Q: What are the starting sequences, and how does the design sit on its target?

A: The target, an ATP-binding protein from Actinomycetales, is: MRAVSILMEAHMNIIIGVRGSARELAIDVDLDFDELSSRVEAAIRDGSVLDLVDSKKERYLIPANAIGYVQMSEQAERRVGFAIG

The starting design, a 94-residue minibinder, is: SEAEALIKEADVKDEKDAKKTGKRFRKLVKELAKEDVSDKDLGKIARAGRALVESAKSDDLADKVAAALNRDMRLLAGKGPMILFAGPKASHNQ

Computed backbone of the complex, before any changes:
């Protein structure tokens, strides 16, 4: 079943562990893995701001100094309205 | 679990501690790389690595720990999921 292909095109899950805190920020983005990982690696390396827009078009500006870690994984399912009923 | 033990025991005071805990962390990543990587297991590794970096007694040591952990995470390259750890000095730009 290719229903996953619609979800897989743009549904990466990011969990950001905030430095010095037990807080985690979970963001679903419409980026593929290579683009996302490249952006995260660059932000951490350069000490710049990680600028993400989630799948709901909410914008997150995450300063590198707030990042303890970034966990990236494929979202198994992030469809909306597909199984309403 | 070994990840939970690393979290509880994280206390990196010097390079000797970093080497010892780094070997334990690398084993966890190797085991994870043998199989399909679940989100639950990935989260355990993330928290273990975070605990190691945050327990380091100096920023220089924390940066070295984070760099070593990121090198170990390359064992997951091509498997989809990934974790990148940030040390205090690597995330600070002028």
């Amino acid at each position: 079943m290719r229903a996953v292909s619609i979800l897989m095109e743009a549904h990466m899950n990011i969990i950001i562990g905030v430095r010095g805190s037990a807080r985690e920020l979970a963001i679903d983005v419409d980026l593929d893995f290579d683009e996302l990982s490249s952006r995260v690696e660059a932000a951490i390396r350069d000490g710049s701001v990680l600028d993400l827009v989630d799948s709901k078009k909410e914008r997150y500006l995450i300063p590198a100094n707030a990042i303890g870690y970034v966990q990236m994984s494929e979202q198994a399912e992030r469809r909306v309205g597909f199984a309403i009923g | 679990s070994e990840a939970e033990a690393l979290i509880k025991e994280a206390d990196v005071k010097d390079e000797k501690d970093a080497k010892k805990t780094g070997k334990r962390f690398r084993k966890l990543v190797k085991e994870l790389a043998k199989e399909d990587v679940s989100d639950k297991d990935l989260g355990k590794i993330a928290r273990a690595g975070r605990a190691l970096v945050e327990s380091a007694k100096s920023d220089d040591l924390a940066d070295k720990v984070a760099a070593a952990l990121n090198r170990d995470m390359r064992l997951l390259a091509g498997k989809g999921p990934m974790i990148l750890f940030a040390g205090p000095k690597a995330s600070h730009n002028q």

Every structure and effect here is computed, and none has experimental confirmation. The binder's strand pairs with the target's, with binder M82, L84 and A86 hydrogen-bonding backbone to backbone with target M72, V70 and G68. Binder I83 and F85 lie against target Q71 and Y69, as do L42 and A46 from the binder's third helix. Further along that helix, R50 and E54 reach the target's backbone between V18 and S21.

Q: In the first step, does A86S+P88Y improve predicted binding over the starting design?

A: No, it declines sharply. Binder A86 nestles against target I44 and I67, while P88 only grazes target R19. The variant has no reliable placement. Serine brings a hydroxyl to a greasy spot and tyrosine replaces a rigid proline, so either mutation could be responsible.

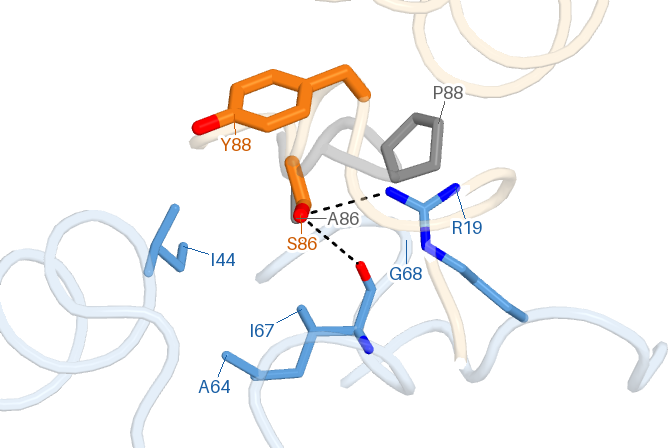
A86S+P88Y near target R19, I44 and I67, with old side chains gray, new ones orange and target residues blue. Here and below, any dashes link polar atoms that lie close in one sampled model; a bond that most other predictions lack is treated as absent in the text.

Q: After A86V+A90K, is the binder expected to attach better?

A: No, less well, and its position becomes uncertain. Valine adds bulk beside target I44 and I67. Lysine puts a positive charge where binder A90 brushes target I44, R45 and G47. Crowding and repulsion are both plausible.

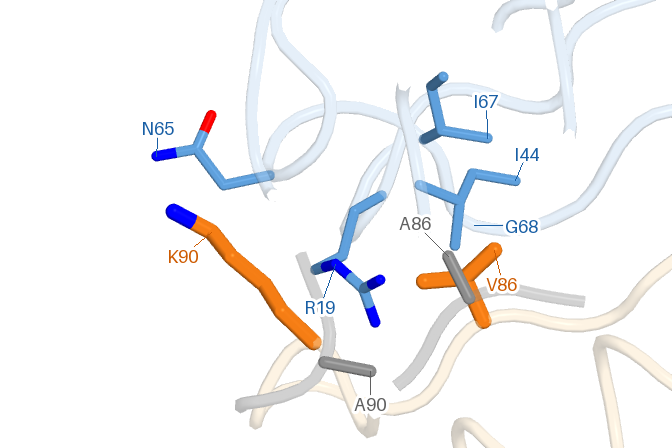
A86V+A90K with target R19, I44, N65 and I67.

Q: What is the predicted effect of L42I?

A: Negative. Binder L42 rests on target Q71, and with isoleucine no dependable complex emerges. Isoleucine branches closer to the backbone and suits helices less well, which may disturb the fit.

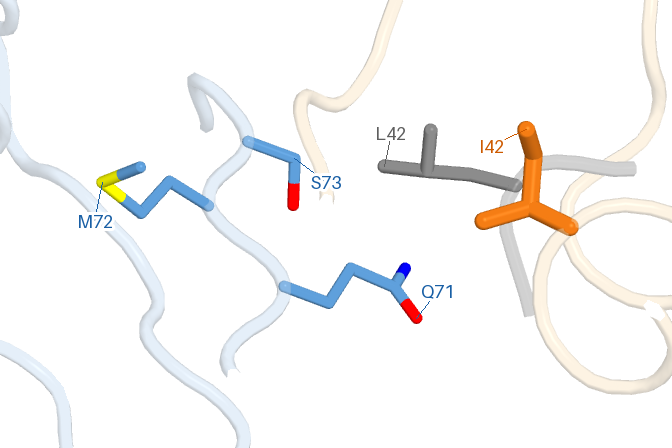
L42I with target Q71, M72 and S73.

Q: Against the running best, does L84R+G87F improve modelled binding?

A: No, it falls steeply, leaving no trustworthy arrangement. Binder L84 lies against target V40, E41 and M72, a largely nonpolar patch that probably suits arginine poorly. Binder G87 hydrogen-bonds through its backbone to target R19, and phenylalanine may restrict that loop.

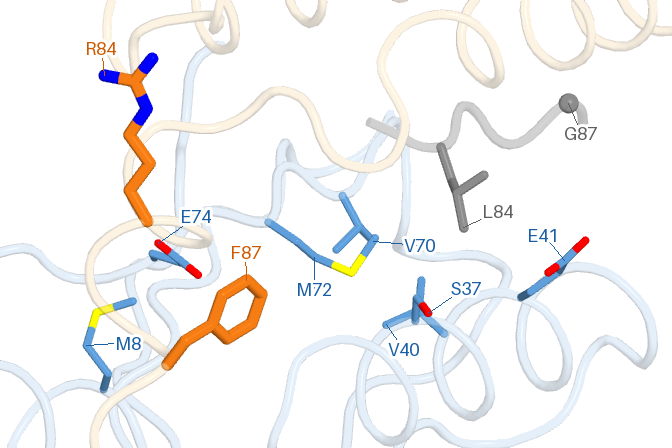
L84R+G87F laid onto the earlier design's pose, with target V40, E41 and M72.

Q: With A86V alone, is the binder predicted to attach better?

A: No, far less well, and it cannot be placed with confidence. Valine is hydrophobic like alanine, so size is the likely problem: the space by target I44 and I67 seems to admit little more than a methyl group.

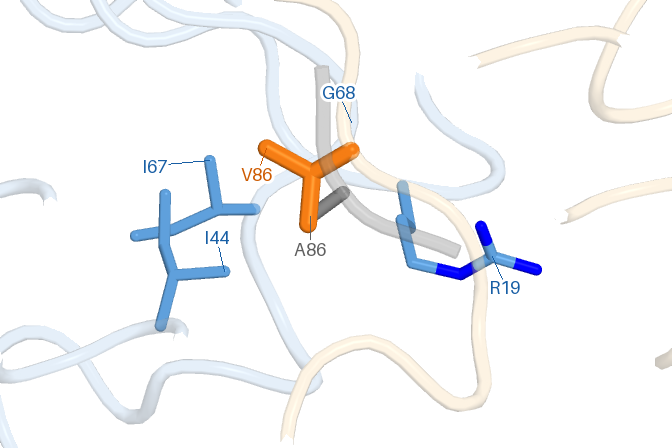
A86V with target R19, I44, I67 and G68.

Q: What does D39I+E54K do to predicted binding?

A: The effect is strongly negative. Binder D39 skims target Q71 and S73, and E54 hydrogen-bonds to the backbone of target G20. The variant's docking is unresolved. Both acids are lost, and lysine cannot accept a hydrogen bond as glutamate can, but their shares of the damage are unknown.

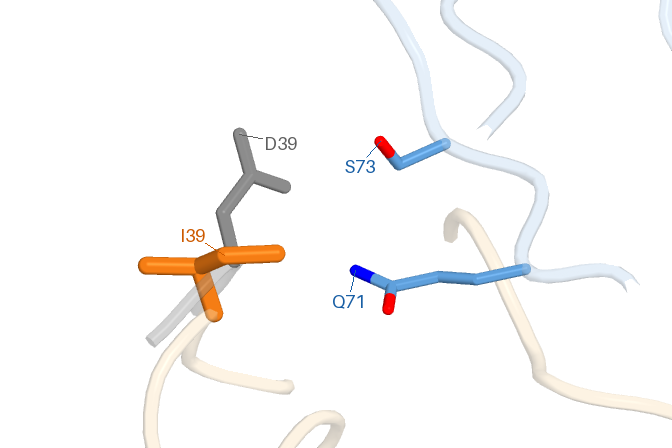
D39I laid onto the earlier design's pose, with target Q71 and S73.

Q: Does R50K improve computed binding over the running best?

A: Yes, greatly, and it becomes the running best. Binder R50 hydrogen-bonds to the backbone of target V18 and S21 and leans on Y69. Lysine keeps all of that and also lies against target G17 and G68, while binder D39 gains a backbone hydrogen bond to target Q71. The slimmer side chain probably fits closer to these glycines while preserving the charge.

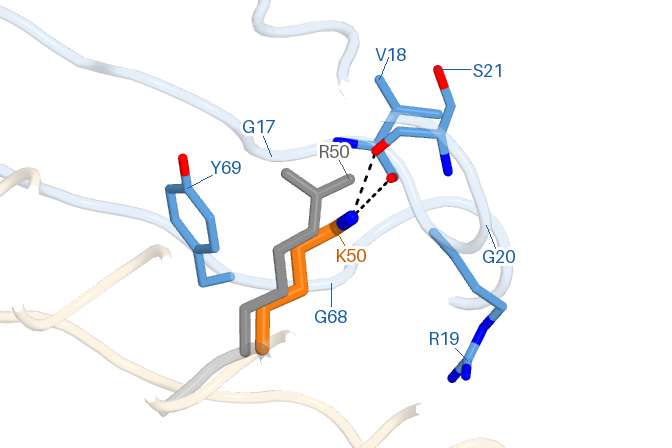
R50K with target G17, V18, S21, G68 and Y69.

Q: After I83L, is the binder expected to attach better?

A: No, about as before, so I83 stays. Leucine keeps the contact with target Q71 and adds Y69. However, binder R47 loses the salt bridge it makes to target E24 in the running best, and binder L84 loses touch with target M72. The gain and losses may cancel.

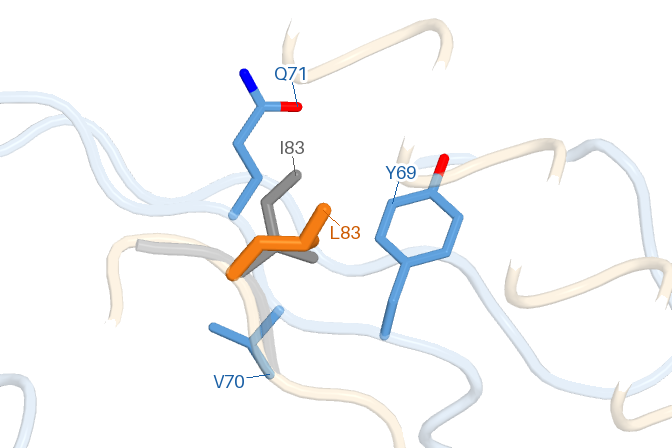
I83L with target Y69, V70 and Q71.

Q: What is the modelled effect of G43A+L84M?

A: Neutral, and neither is kept. Binder residue 43 hardly meets target Q71 either way. Methionine at 84 retains target V40, E41 and the backbone bond to V70, trading M72 for I44, so another nonpolar chain appears acceptable. Binder D39 and L42 lose their contacts with target Q71.

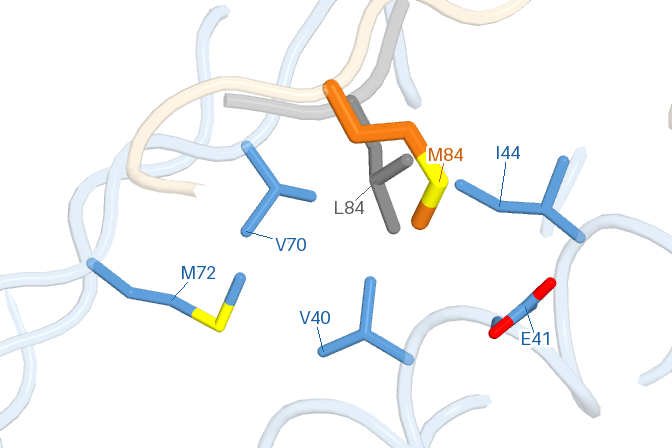
L84M with target V40, E41, I44 and M72.

Q: Does R47Q+E54I improve predicted binding over the running best?

A: No, it drops heavily, with no credible binding position. Neutral glutamine cannot form binder R47's salt bridge to target E24, and isoleucine's side chain cannot hydrogen-bond to target G20. Either loss could matter.

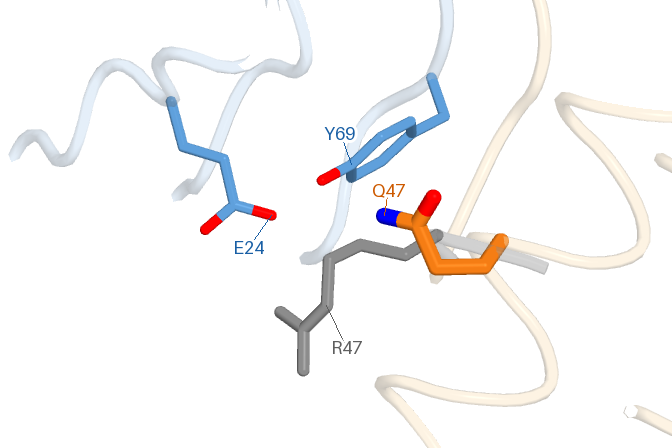
R47Q with target E24 and Y69.

Q: With F85D, is the binder expected to attach better?

A: No, much less well. Binder F85 lies against the ring of target Y69, and with aspartate the prediction settles on no clear complex. A short, charged side chain is probably a poor substitute for that aromatic surface.

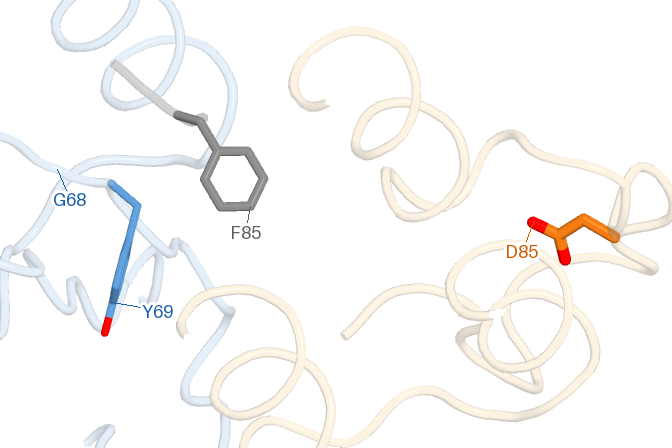
F85D laid onto the earlier design's pose, with target G68 and Y69.

Q: What is the predicted effect of F85G+A90E?

A: Strongly negative, and the placement is unreliable. Glycine removes the ring that meets target Y69 and may loosen the binder's strand. Glutamate adds charge where binder A90 lightly meets target residues 44 to 47, including the acidic D46. The two effects cannot be separated.

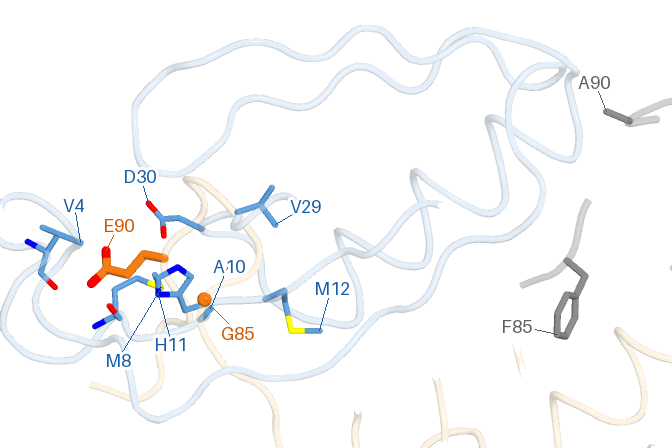
F85G+A90E laid onto the earlier design's pose, with target residues including M8, H11 and V29.

Q: Does L42D+A86E improve modelled binding over the running best?

A: No, it declines severely, and no firm arrangement is found. Acids replace nonpolar binder residues that touch target Q71, I44 and I67. Burying charge is costly, and glutamate is probably also too large for position 86.

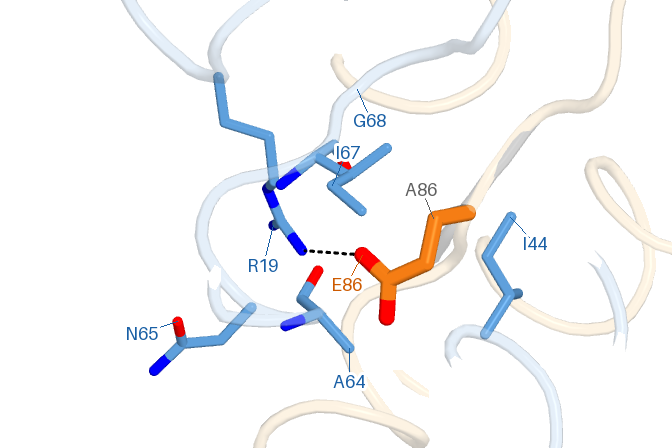
A86E with target R19, I44, I67 and G68.

Q: After F85H, is the binder predicted to attach better?

A: No, far less well, with its location in doubt. Histidine offers target Y69 a ring, but a smaller, more polar one. Together with the aspartate result, this suggests binder position 85 needs a broad hydrophobic face.

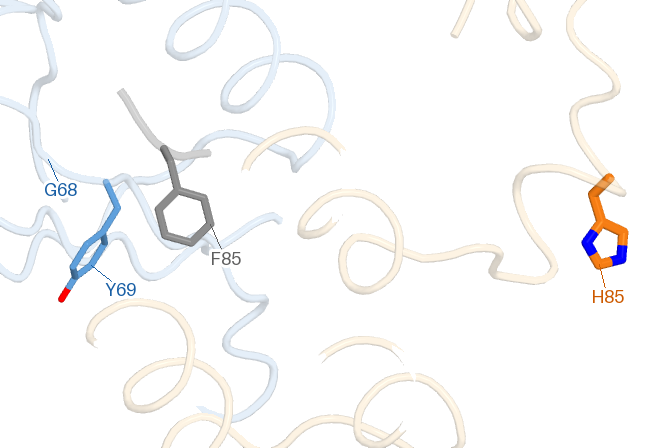
F85H laid onto the earlier design's pose, with target G68 and Y69.

Q: What does L84F do to computed binding?

A: The effect is positive, and it joins R50K in the running best. Phenylalanine keeps leucine's contacts with target V40, E41 and M72 and the backbone bond to V70, and also reaches target S37. The larger ring likely fills the space between the target's helix and strand more fully.

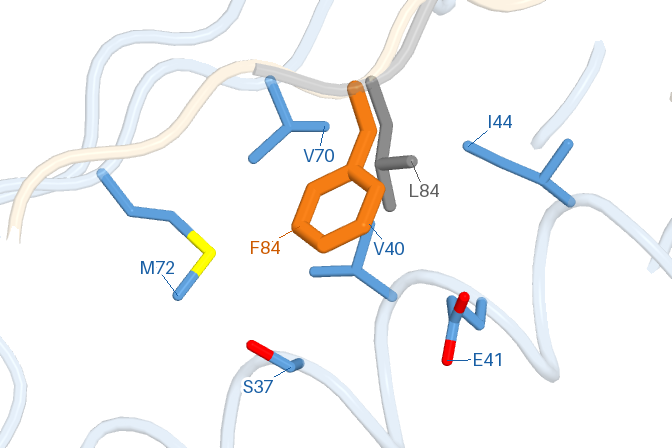
L84F with target S37, V40, E41 and M72.

Q: Does K50Y+I83Q improve predicted binding over the running best?

A: No, it falls a long way, without a convincing complex. Tyrosine puts a bulky, uncharged ring where binder K50 reaches past target G17 and G68 to the backbone of V18 and S21. Glutamine makes binder position 83, against target Q71, polar. Either may spoil the fit.

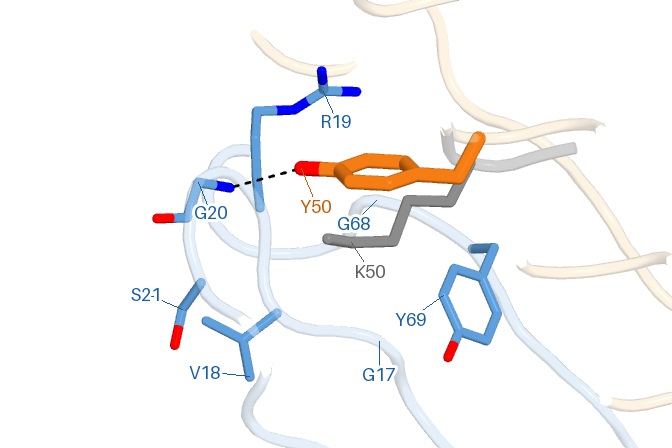
K50Y with target G17, V18, S21, G68 and Y69.

Q: With E54R+A86R, is the binder expected to attach better?

A: No, much less well, and its orientation is uncertain. Arginine reverses the charge facing target G20 and probably overfills alanine's place beside target I44 and I67. Both new charges could also repel target R19.

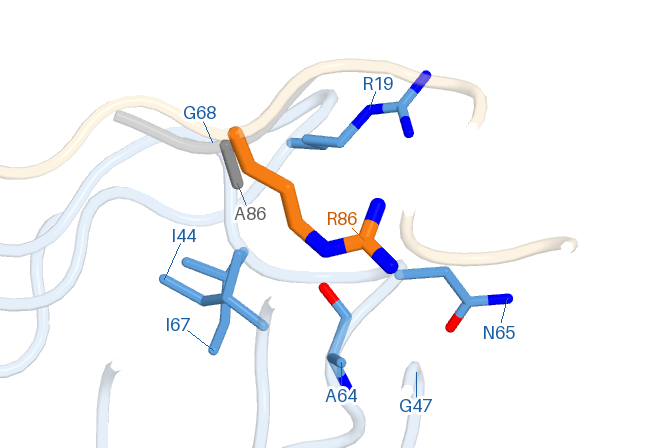
A86R with target R19, I44, I67 and G68.

Q: What is the predicted effect of D39E+P81A?

A: Positive, and both enter the running best. Binder D39 hydrogen-bonds to target S73, whereas E39 bonds through its backbone to target Q71. Binder A81 touches target S73 as proline does, and neighbouring G80 gains a backbone pairing with target E74. Removing proline may let the strand pair further, though neither mutation is tested alone.

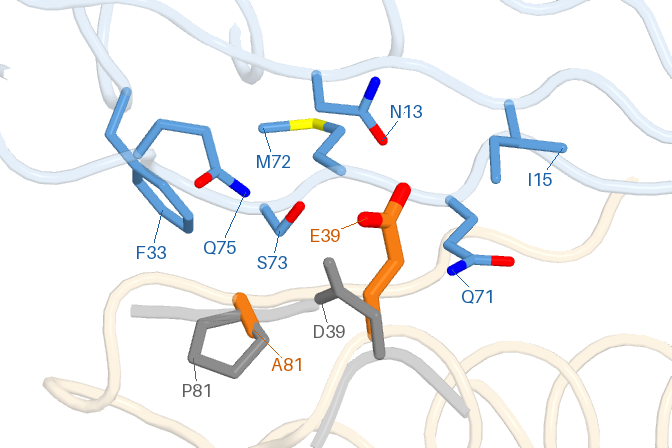
D39E+P81A with target Q71, M72 and S73.

Q: Does E54Q improve modelled binding over the running best?

A: No, it is on a par, so E54 stays. Glutamine keeps the hydrogen bond to the backbone of target G20, suggesting that the charge is dispensable. Binder A90 gains a backbone bond with target G47, while binder K50 loses contact with target G68.

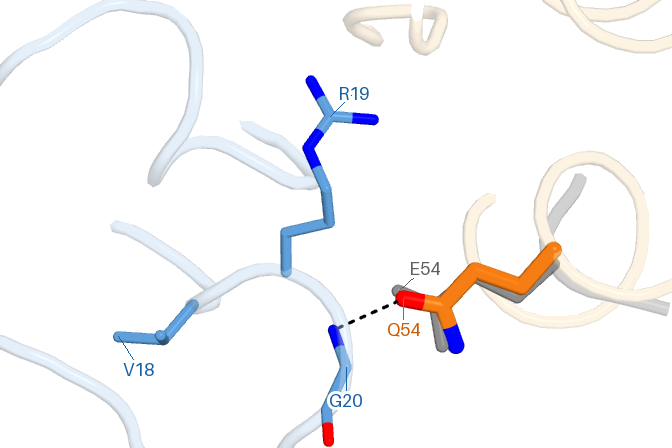
E54Q with target V18, R19 and G20.

Q: Which design is best overall?

A: The one carrying D39E+R50K+P81A+L84F, with a confidently modelled interface and far better predicted binding than the start: SEAEALIKEADVKDEKDAKKTGKRFRKLVKELAKEDVSEKDLGKIARAGKALVESAKSDDLADKVAAALNRDMRLLAGKGAMIFFAGPKASHNQ

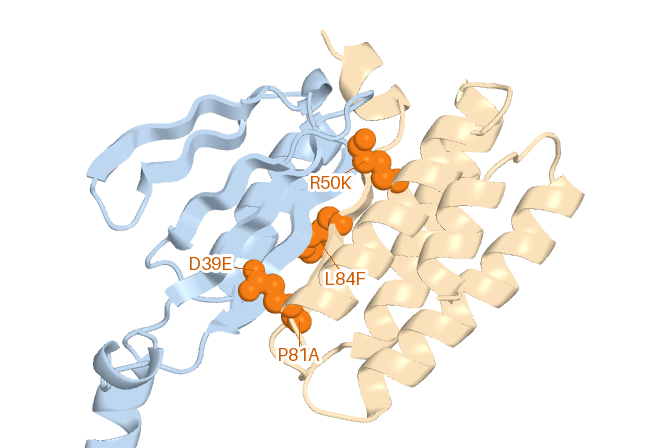
The final complex, with the target pale blue, the binder pale orange and side chains that differ from the start as orange spheres.

Q: What does this target want from a binder?

A: The predictions favor a strand, binder residues 80 to 86, paired along target G68 to E74. Its side chains need different sizes: methionine at 82 against target F33, a large hydrophobe at 84 against target S37, V40, E41 and M72, and a small alanine at 86 against target I44 and I67. On the other face, they favor isoleucine or leucine at 83 by target Q71, and phenylalanine at 85 on target Y69.

On the binder's helix, they favor leucine at 42, lysine at 50 for the backbone of target V18 and S21, and glutamate or glutamine at 54 for target G20. Glutamate at 39 and alanine at 81 are supported only as a pair. Binder R47 meets target E24, but its importance is not isolated.

The clearest things to avoid are valine at 86, isoleucine at 42, and polar replacements at 85. Charges at the nonpolar contacts also fare badly in the predictions, though at 42, 84 and 86 that evidence comes only from paired mutations.